A serine at the start of a helix, just beyond a tyrosine-glycine loop, marked the site on this target, a glutathione-specific gamma-glutamylcyclotransferase from Harpellales. Every structure and binding effect described here was predicted by computation, and none was measured.

Target sequence: MTNDFSDGVWIFGYGSLIWKVDFPIEDQAFGYISGYVRRFWQKSHDHRGTEESPGFVVTLIEKDTFLKFEDMTDDEHNFKCWGMAYKIKSGEEDQVLKHLDHREKVLKIFLFKKYNFFNDGYTIHKVKVYSDIPGESSNPKVLLNNAIVYIGKEDNPSFGGPLDITTISKTVAFNVGPSGTNLEYFLNLFEALKSKSPHALDNHLVQLHSAVMDLVKSSKDQS

Starting binder, a minibinder of 84 residues: SEFFDDRGIAERFAAKLARLAREARAEGDDQLADALLEMRREHLAGDEDFAENVFEKFDLDEEEAKLLLKVLHGHVDAFFDENF

Predicted starting complex, target first:
């Protein structure tokens, strides 16, 4: 009887949700999802930048889609995306999901019913969440069988990729938006993942961190 | 904290709708201006169907609808960036 409620509804966060939760939770798990790549390839026109000078924030890209871009890069990819899964507080599931689904439904309804425009903003996926402990056997541990993840679509007008580290780092280092600096967003994400495990940092984040910090240091030395 | 971030996004969205309405009226597109202001009014009133209501109420042409959809995408993207 009680075991049937222990599974709950879990939401997987790969960006700001890793360090900023805005709904009631009662449990959390650190782990990764498989078959996705995290990239700072989403333009931010009203959060970490402006319409005139957009910022860059993270998005997830499915493996098959990412491989269409890979012929221009030499990066090693294990297609693991580390993040945080959160269990919605028991009794609050419908309210939280209604809030999250409402934002998706706003776009879906218009594209489907009245105008023949294609773009529903993001998609909802059910994924397994794994743990991969260094020194353990080759078999990853399944922490959750059915976590919910919201993924922005690559045909979204705000998708700006593929982009190289040099281009992204200039924006992330210096752009400012209504919610704060692009640097603040990036460092919060980087430090949250690093504090959980060095294995959680994808190579993209490590390379971006090095480039961003060099730019910030050079800027301080010249002012 | 979390509701504070959502409220800031909502306030900026309302301000953007008002600005775009003034621009549309200055260009003589009174229907678009009225639609933008109605969307702002319903959003500020907390009507969860604010976008659908405006598209049902106004017989927008394709270019007007594209502009409203672009504004709605920006609003949804701000929540998405803030929450995932």
């Amino acid at each position: 009887m009680t075991n049937d409620f222990s599974d709950g509804v879990w939401i997987f966060g790969y960006g700001s949700l890793i360090w900023k939760v805005d709904f009631p939770i009662e449990d959390q798990a650190f782990g990764y999802i498989s078959g996705y790549v995290r990239r700072f390839w989403q333009k931010s026109h009203d959060h970490r930048g402006t319409e005139e000078s957009p910022g860059f924030v993270v998005t997830l890209i499915e493996k098959d889609t990412f491989l269409k871009f890979e012929d221009m890069t030499d990066d090693e990819h294990n297609f693991k995306c580390w993040g945080m899964a959160y269990k919605i507080k028991s009794g609050e599931e419908d309210q939280v999901l209604k809030h999250l689904d409402h934002r998706e439904k706003v776009l879906k309804i218009f594209l489907f019913k009245k105008y023949n425009f294609f773009n529903d903003g993001y998609t909802i996926h059910k994924v397994k969440v794994y743990s991969d402990i260094p020194g353990e056997s080759s078999n990853p541990k399944v922490l959750l069988n059915n976590a919910i993840v919201y993924i922005g679509k690559e045909d979204n007008p705000s998708f700006g990729g593929p982009l190289d580290i040099t281009t992204i780092s200039k924006t992330v280092a210096f752009n400012v938006g209504p919610s704060g600096t692009n640097l603040e967003y990036f460092l919060n994400l980087f430090e949250a993942l690093k504090s959980k495990s060095p294995h959680a940092l994808d190579n993209h984040l490590v390379q971006l961190h090095s480039a961003v910090m060099d730019l910030v240091k050079s800027s301080k030395d010249q002012s | 904290s979390e509701f504070f971030d959502d409220r800031g996004i909502a306030e900026r969205f309302a301000a953007k709708l008002a600005r775009l309405a003034r621009e549309a009226r200055a260009e003589g597109d009174d229907q678009l201006a009225d639609a933008l202001l109605e969307m702002r009014r319903e959003h500020l009133a907390g009507d969860e169907d604010f976008a659908e209501n405006v598209f049902e109420k106004f017989d927008l042409d394709e270019e007007e609808a594209k502009l409203l959809l672009k504004v709605l995408h920006g609003h949804v993207d701000a929540f998405f960036d803030e929450n995932f």

That serine was the target's Ser16, and the binder's C-terminal backbone hydrogen-bonded to it. Binder helix 4 ran across the target's Phe117, Leu107 and Tyr122, while helix 3 rested against its Phe110 and Tyr115. Each round applied one or more swaps to the incumbent, the best design so far.

## Round 1: G74R

The binder's Gly74, in helix 4, had no lasting contact with the target. With arginine there, the design came out ahead in the prediction and became the incumbent.

Arg74 lay against the target's His45, hydrogen-bonded to it and formed a salt bridge with Glu51, which lost its pairing with binder Lys16. The long, positive side chain probably helped by reaching polar partners inaccessible to glycine, and may also have steadied the helix.

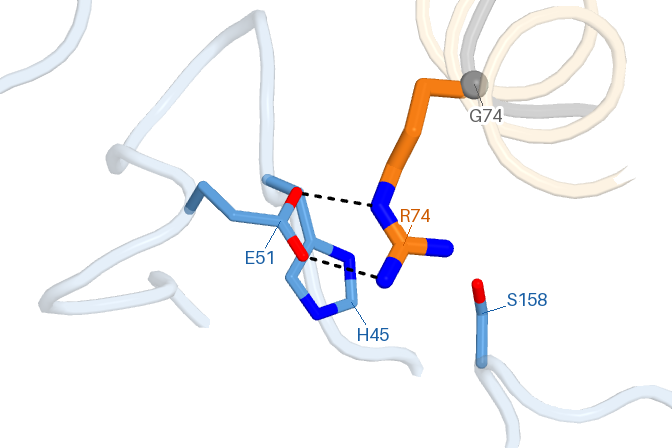
G74R beside the target's His45, Glu51 and Ser158, with the old residue gray, the new one orange and target residues blue. In every panel, a dashed line is a polar contact in that particular model; a bond that most other predictions lack is treated as absent in the text.

## Round 2: E52N, L60V, F79Q

Binder Glu52, in helix 3, touched the target's Ile109 and formed a salt bridge with Lys113. Leu60, in a binder loop, hydrogen-bonded through its backbone to target Tyr115, and Phe79, in helix 4, leaned on target His99 and Arg103.

The prediction put this variant far behind. It could not be placed on the target with confidence, so its contacts were unknown. Losing a charge pair or an aromatic surface could have mattered, but the swaps could not be separated.

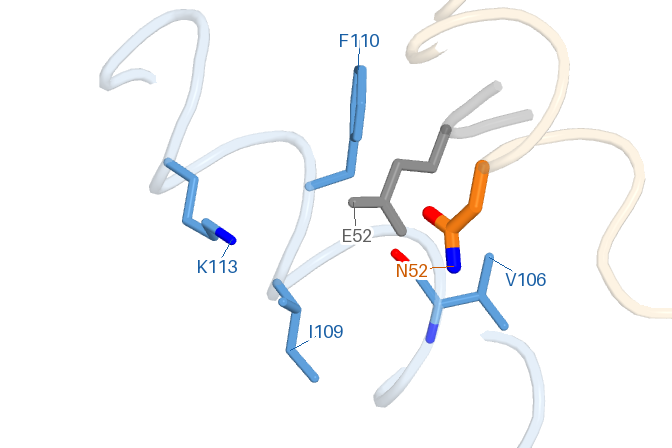
E52N with the target's Val106, Ile109, Phe110 and Lys113.

## Round 3: L60V

Valine alone replaced binder Leu60, whose backbone bonded to the target's Tyr115. The result was about level in the prediction, and the incumbent stayed.

Val60 kept that hydrogen bond, which needs no particular side-chain atom. The previous round's setback therefore probably arose from E52N, F79Q or the combination.

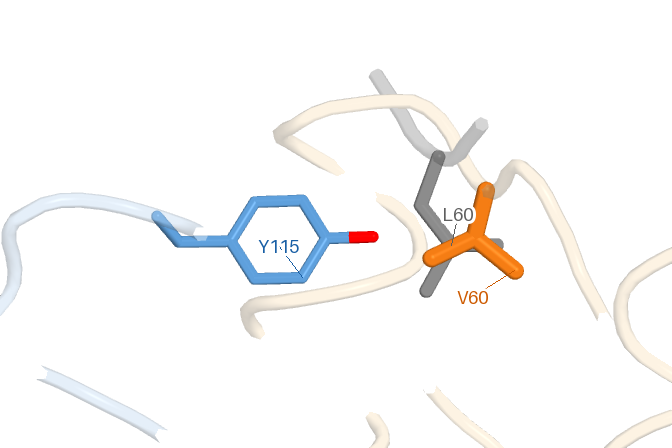
L60V next to the target's Tyr115.

## Round 4: L72I, R74S, D81L

All these swaps lay in binder helix 4. Leu72 touched the target's Phe110, and Arg74 engaged His45 and Glu51. Asp81 sat against target His47 and Val57, its backbone bonded to Ser16. Together the swaps came out behind in the prediction.

Ile72 had no persistent partner, and Ser74 only grazed those of the arginine. Leu81 kept the backbone bond and touched target Ser44 and Val57, but offered no polar group to its surroundings. Losing the arginine's reach was a plausible cost, given round 1, though any of the swaps could have contributed.

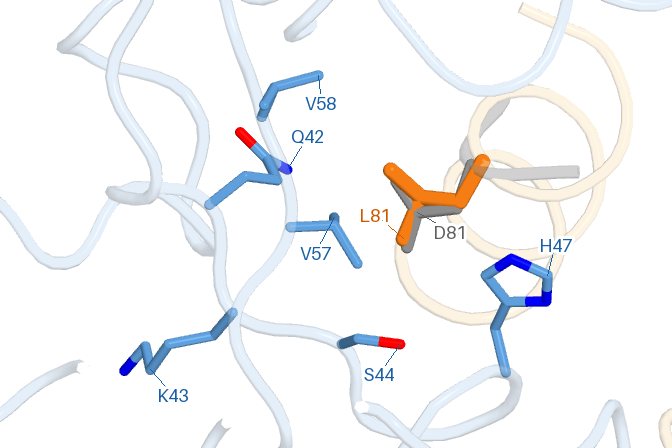
D81L among the target's Gln42, Lys43, Ser44, His47, Val57 and Val58.

## Round 5: E48H

Glu48, in a binder loop, formed a salt bridge with the target's Lys98 and rested on His102. Histidine left the prediction essentially unchanged and was not kept.

His48 lost the salt bridge but stayed against target His102, adding a hydrogen bond from its own backbone. The charge pair appeared dispensable, as such pairs often are when water competes for them.

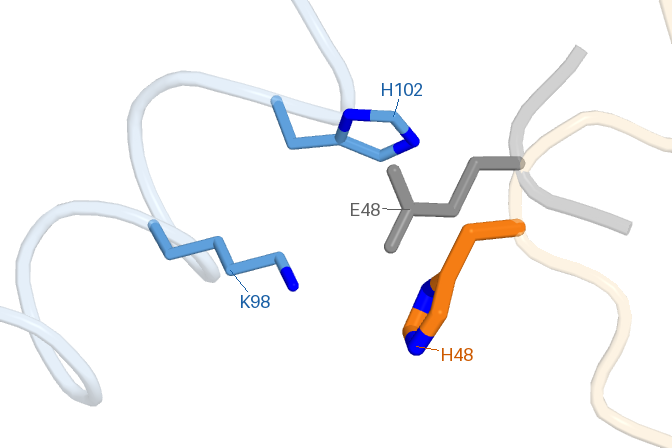
E48H near the target's Lys98 and His102.

## Round 6: F3Q, H73F, E82I

The binder's Phe3, in its N-terminal loop, nestled against the target's Phe23, Pro24, Glu92 and Gln95. In helix 4, His73 touched target Asp120 and Pro157 and hydrogen-bonded to Ser158, while Glu82 touched target His47 and hydrogen-bonded to Ser179. This design fell behind the incumbent in the prediction.

Gln3 merely brushed target Asp22. Phe73 met Leu107 and Pro157, and Ile82 stayed on His47 with a backbone bond to Ser16, but both side-chain hydrogen bonds were gone. The lost aromatic packing, the lost polar bonds or both may have been responsible.

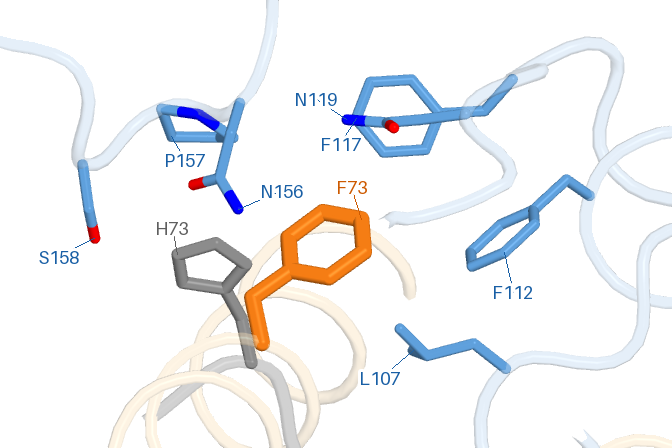
H73F with the target's Leu107, Phe112, Phe117, Asn119, Asn156, Pro157 and Ser158.

## Round 7: E48R

This swap reversed the charge of binder Glu48, which paired with the target's Lys98 and touched His102. The variant came out roughly even in the prediction, so glutamate remained.

Arg48 lay along target Lys98 and hydrogen-bonded to its backbone, despite bringing like charges close. With glutamate, histidine and arginine faring alike, charge seemed to matter little here.

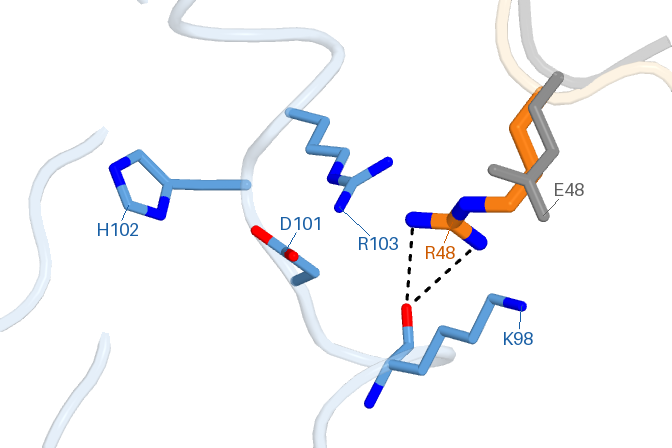
E48R beside the target's Lys98, Asp101, His102 and Arg103.

## Round 8: D81Q

Binder Asp81 touched the target's His47 and Val57 and bonded to Ser16 through its backbone only. Glutamine moved the design far ahead in the prediction, making it the new incumbent.

Gln81 kept those contacts and hydrogen-bonded to target Gln42, Ser44 and the backbone of Lys43, while its own backbone gained a bond to His47. A longer, neutral amide that both donates and accepts hydrogen bonds probably suited this polar strand. Aspartate had made no side-chain hydrogen bonds there, and the leucine of round 4 could make none.

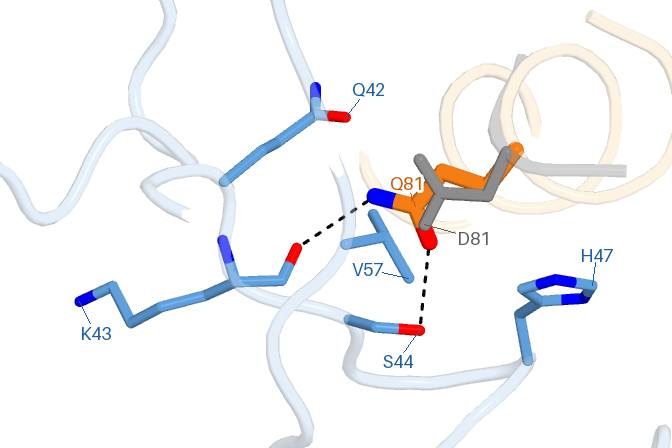
D81Q among the target's Gln42, Lys43, Ser44, His47 and Val57.

## Round 9: I9L

Ile9, in binder helix 1, had no regular contact with the target. The prediction hardly distinguished leucine from it, and the swap was dropped.

Leu9 likewise stayed clear of the target. Exchanging similar hydrophobic residues away from the interface presumably changed little.

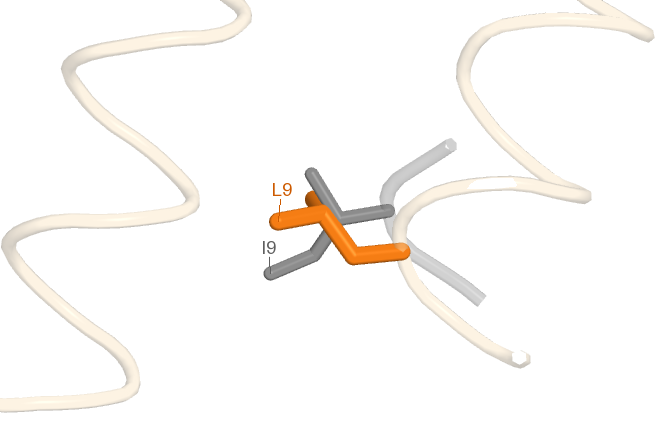
I9L, with no target residue close enough to be drawn.

## Round 10: L69R, N83Y, F84L

In binder helix 4, Leu69 touched the target's Phe117, and Asn83 hydrogen-bonded to target Lys20. The binder's terminal Phe84 sat among target Ile11, Leu17, Leu100 and Tyr150, with backbone bonds to Gly15, Ser16 and Leu17. The combination came out ahead in the prediction, and all its swaps were carried forward.

Arg69 stayed on target Phe117, adding a salt bridge with Asp120 and hydrogen bonds to the backbones of Leu107 and Phe118. Tyr83 lay against target Lys20 and Asp22. The smaller Leu84 retained Leu100, Tyr150 and the backbone bond to Leu17. Elsewhere, the backbone of binder Phe4 gained a bond to target Asp22. New polar links or an easier fit at the terminus might have helped, but no single swap could be credited.

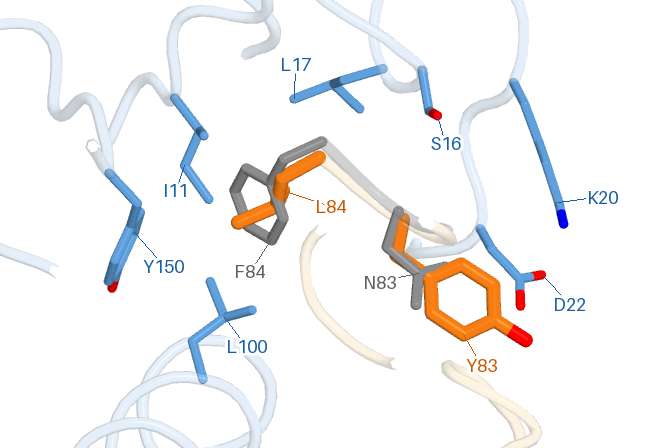
F84L and N83Y with the target's Ile11, Ser16, Leu17, Lys20, Asp22, Leu100 and Tyr150.

## Round 11: F4R, R69L, L84W

Phe4, in the binder's N-terminal loop, bonded through its backbone to the target's Asp22 and fitted against Phe23, Val96, His99 and Leu100. Binder Arg69 held its polar links beside target Phe117, and binder Leu84 touched target Leu100 and Tyr150. In the prediction, the variant came out behind.

Arg4 kept only a faint contact with target Asp22. Leu69 traded the polar links for packing against Tyr115, Phe117 and Phe118. Trp84 reached Leu17 and Val149 as well and hydrogen-bonded to the backbone of Leu100. Pulling an aromatic ring from a largely hydrophobic patch was a likely cost, although its effect was not isolated.

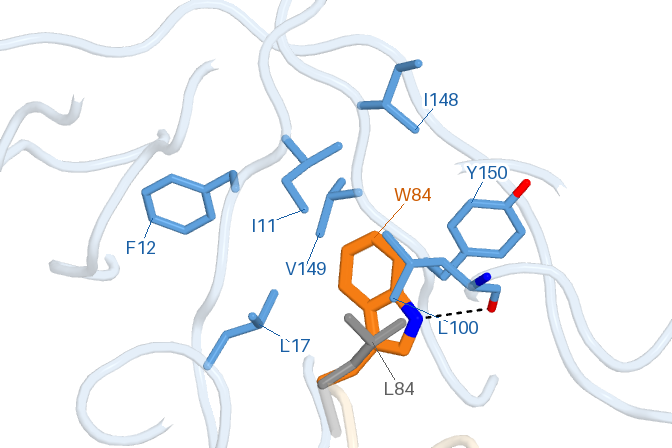
L84W among the target's Ile11, Phe12, Leu17, Leu100, Ile148, Val149 and Tyr150.

## Round 12: Y83F

Binder Tyr83 rested on the target's Lys20 and Asp22. Removing its hydroxyl made no real difference to the prediction, and tyrosine was retained.

Phe83 still touched target Asp22, though no longer Lys20. Neither the hydroxyl nor that lysine contact appeared essential.

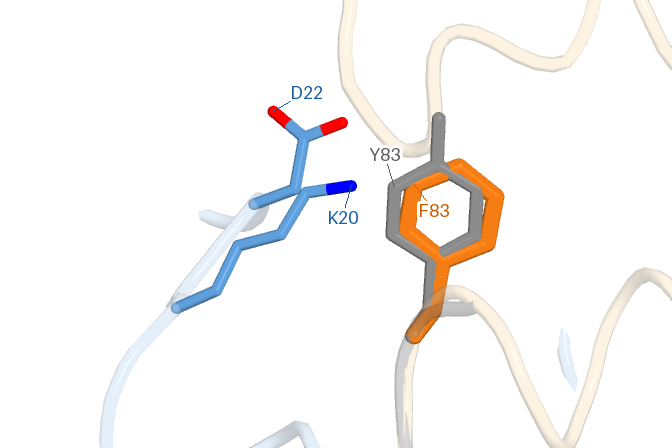
Y83F beside the target's Lys20 and Asp22.

## Round 13: L60R

In the current incumbent, binder Leu60 both lay against the target's Tyr115 and bonded to it through the backbone. Arginine put the design behind in the prediction.

Arg60 scarcely reached Tyr115, and binder Asp77 also lost its packing against target Tyr122. Since valine had been tolerated, a compact hydrophobic side chain probably held this loop in place better than a long, charged one.

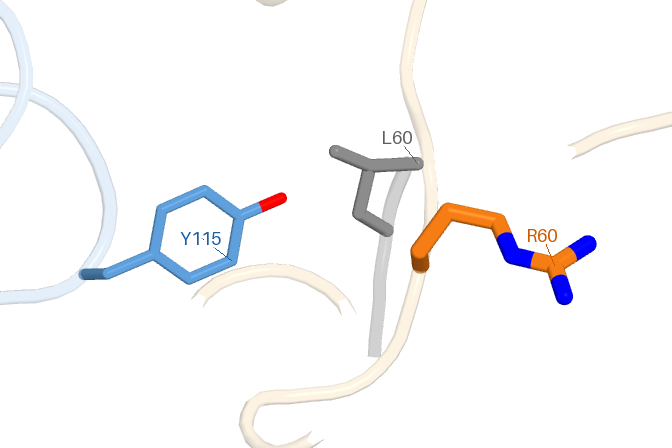
L60R next to the target's Tyr115.

## Round 14: L84I

The binder's Leu84 touched the target's Leu100 and Tyr150, with a backbone bond to Leu17. Isoleucine finished about level in the prediction and was not adopted.

Ile84 met target Tyr14 instead and made backbone bonds to Gly15, Ser16 and Leu17. The terminus apparently had more than one comparable way to sit.

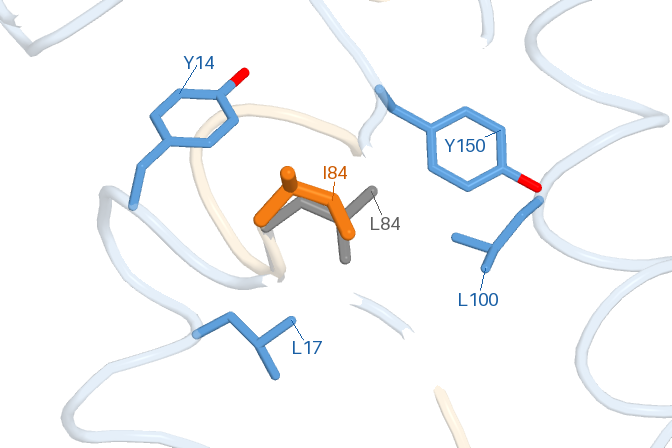
L84I with the target's Tyr14, Leu17, Leu100 and Tyr150.

## Round 15: R69F

Binder Arg69 touched the target's Phe117, paired with Asp120 and bonded to the backbones of Leu107 and Phe118. With phenylalanine, the prediction was much the same, so the incumbent stood.

Phe69 gave up the polar links and lay against target Leu107 and Phe117. Aromatic packing may have compensated, or those links may have contributed little to the gain in round 10.

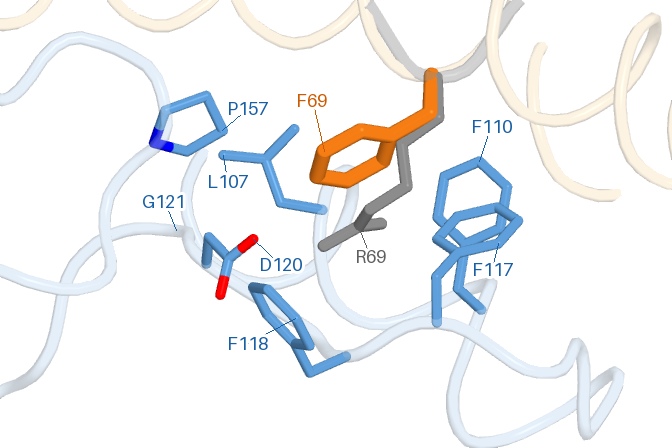
R69F among the target's Leu107, Phe110, Phe117, Phe118, Asp120, Gly121 and Pro157.

## Round 16: V76I

Val76, in binder helix 4, fitted against the target's Val106, Leu107 and Tyr122. Isoleucine came out neither ahead nor behind in the prediction, and valine stayed.

Ile76 kept these partners and also reached target Arg103. The patch seemed to have room for the extra carbon without rewarding it.

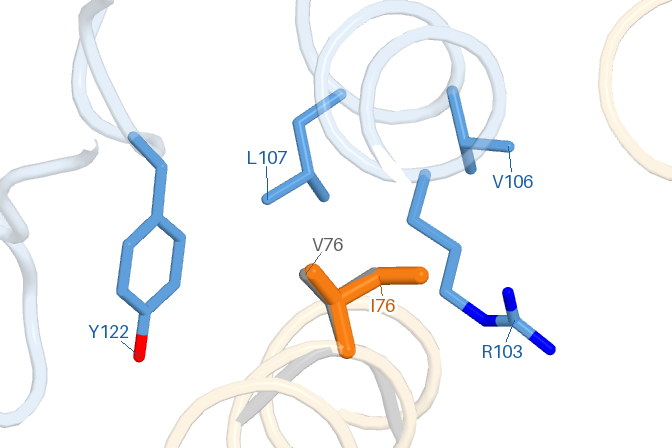
V76I with the target's Arg103, Val106, Leu107 and Tyr122.

## The final design and what the target favored

The best design overall was that of round 10, carrying L69R, G74R, D81Q, N83Y and F84L. It came out far ahead of the start in the prediction, with a confidently modelled interface.

Final sequence: SEFFDDRGIAERFAAKLARLAREARAEGDDQLADALLEMRREHLAGDEDFAENVFEKFDLDEEEAKLLRKVLHRHVDAFFQEYL

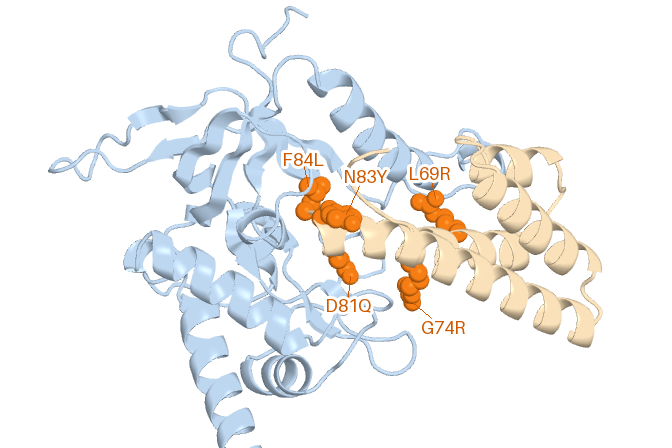
The whole final complex, with the target pale blue, the binder pale orange and the side chains that differ from the start as orange spheres.

The predictions most clearly favored glutamine at binder position 81, bonding to the target's Gln42–Ser44 strand, and arginine at 74, reaching its His45 and Glu51. Each helped as a lone swap.

Helix 4 carried much of the modelled interface, with binder Val76, Phe79 and Phe80 covering the target's surface around Leu100, Arg103, Leu107 and Tyr122. Binder position 76 accepted valine or isoleucine, 84 leucine or isoleucine, 83 tyrosine or phenylalanine, and 69 arginine or phenylalanine. Position 60 suited leucine or valine, while 48 tolerated either charge.

The clearest swap to avoid was arginine at binder position 60. On weaker evidence from combined swaps, the predictions also favored keeping the binder's aromatic rings at 3, 4 and 79, its acid at 52, and hydrogen-bonding side chains at 73 and 82.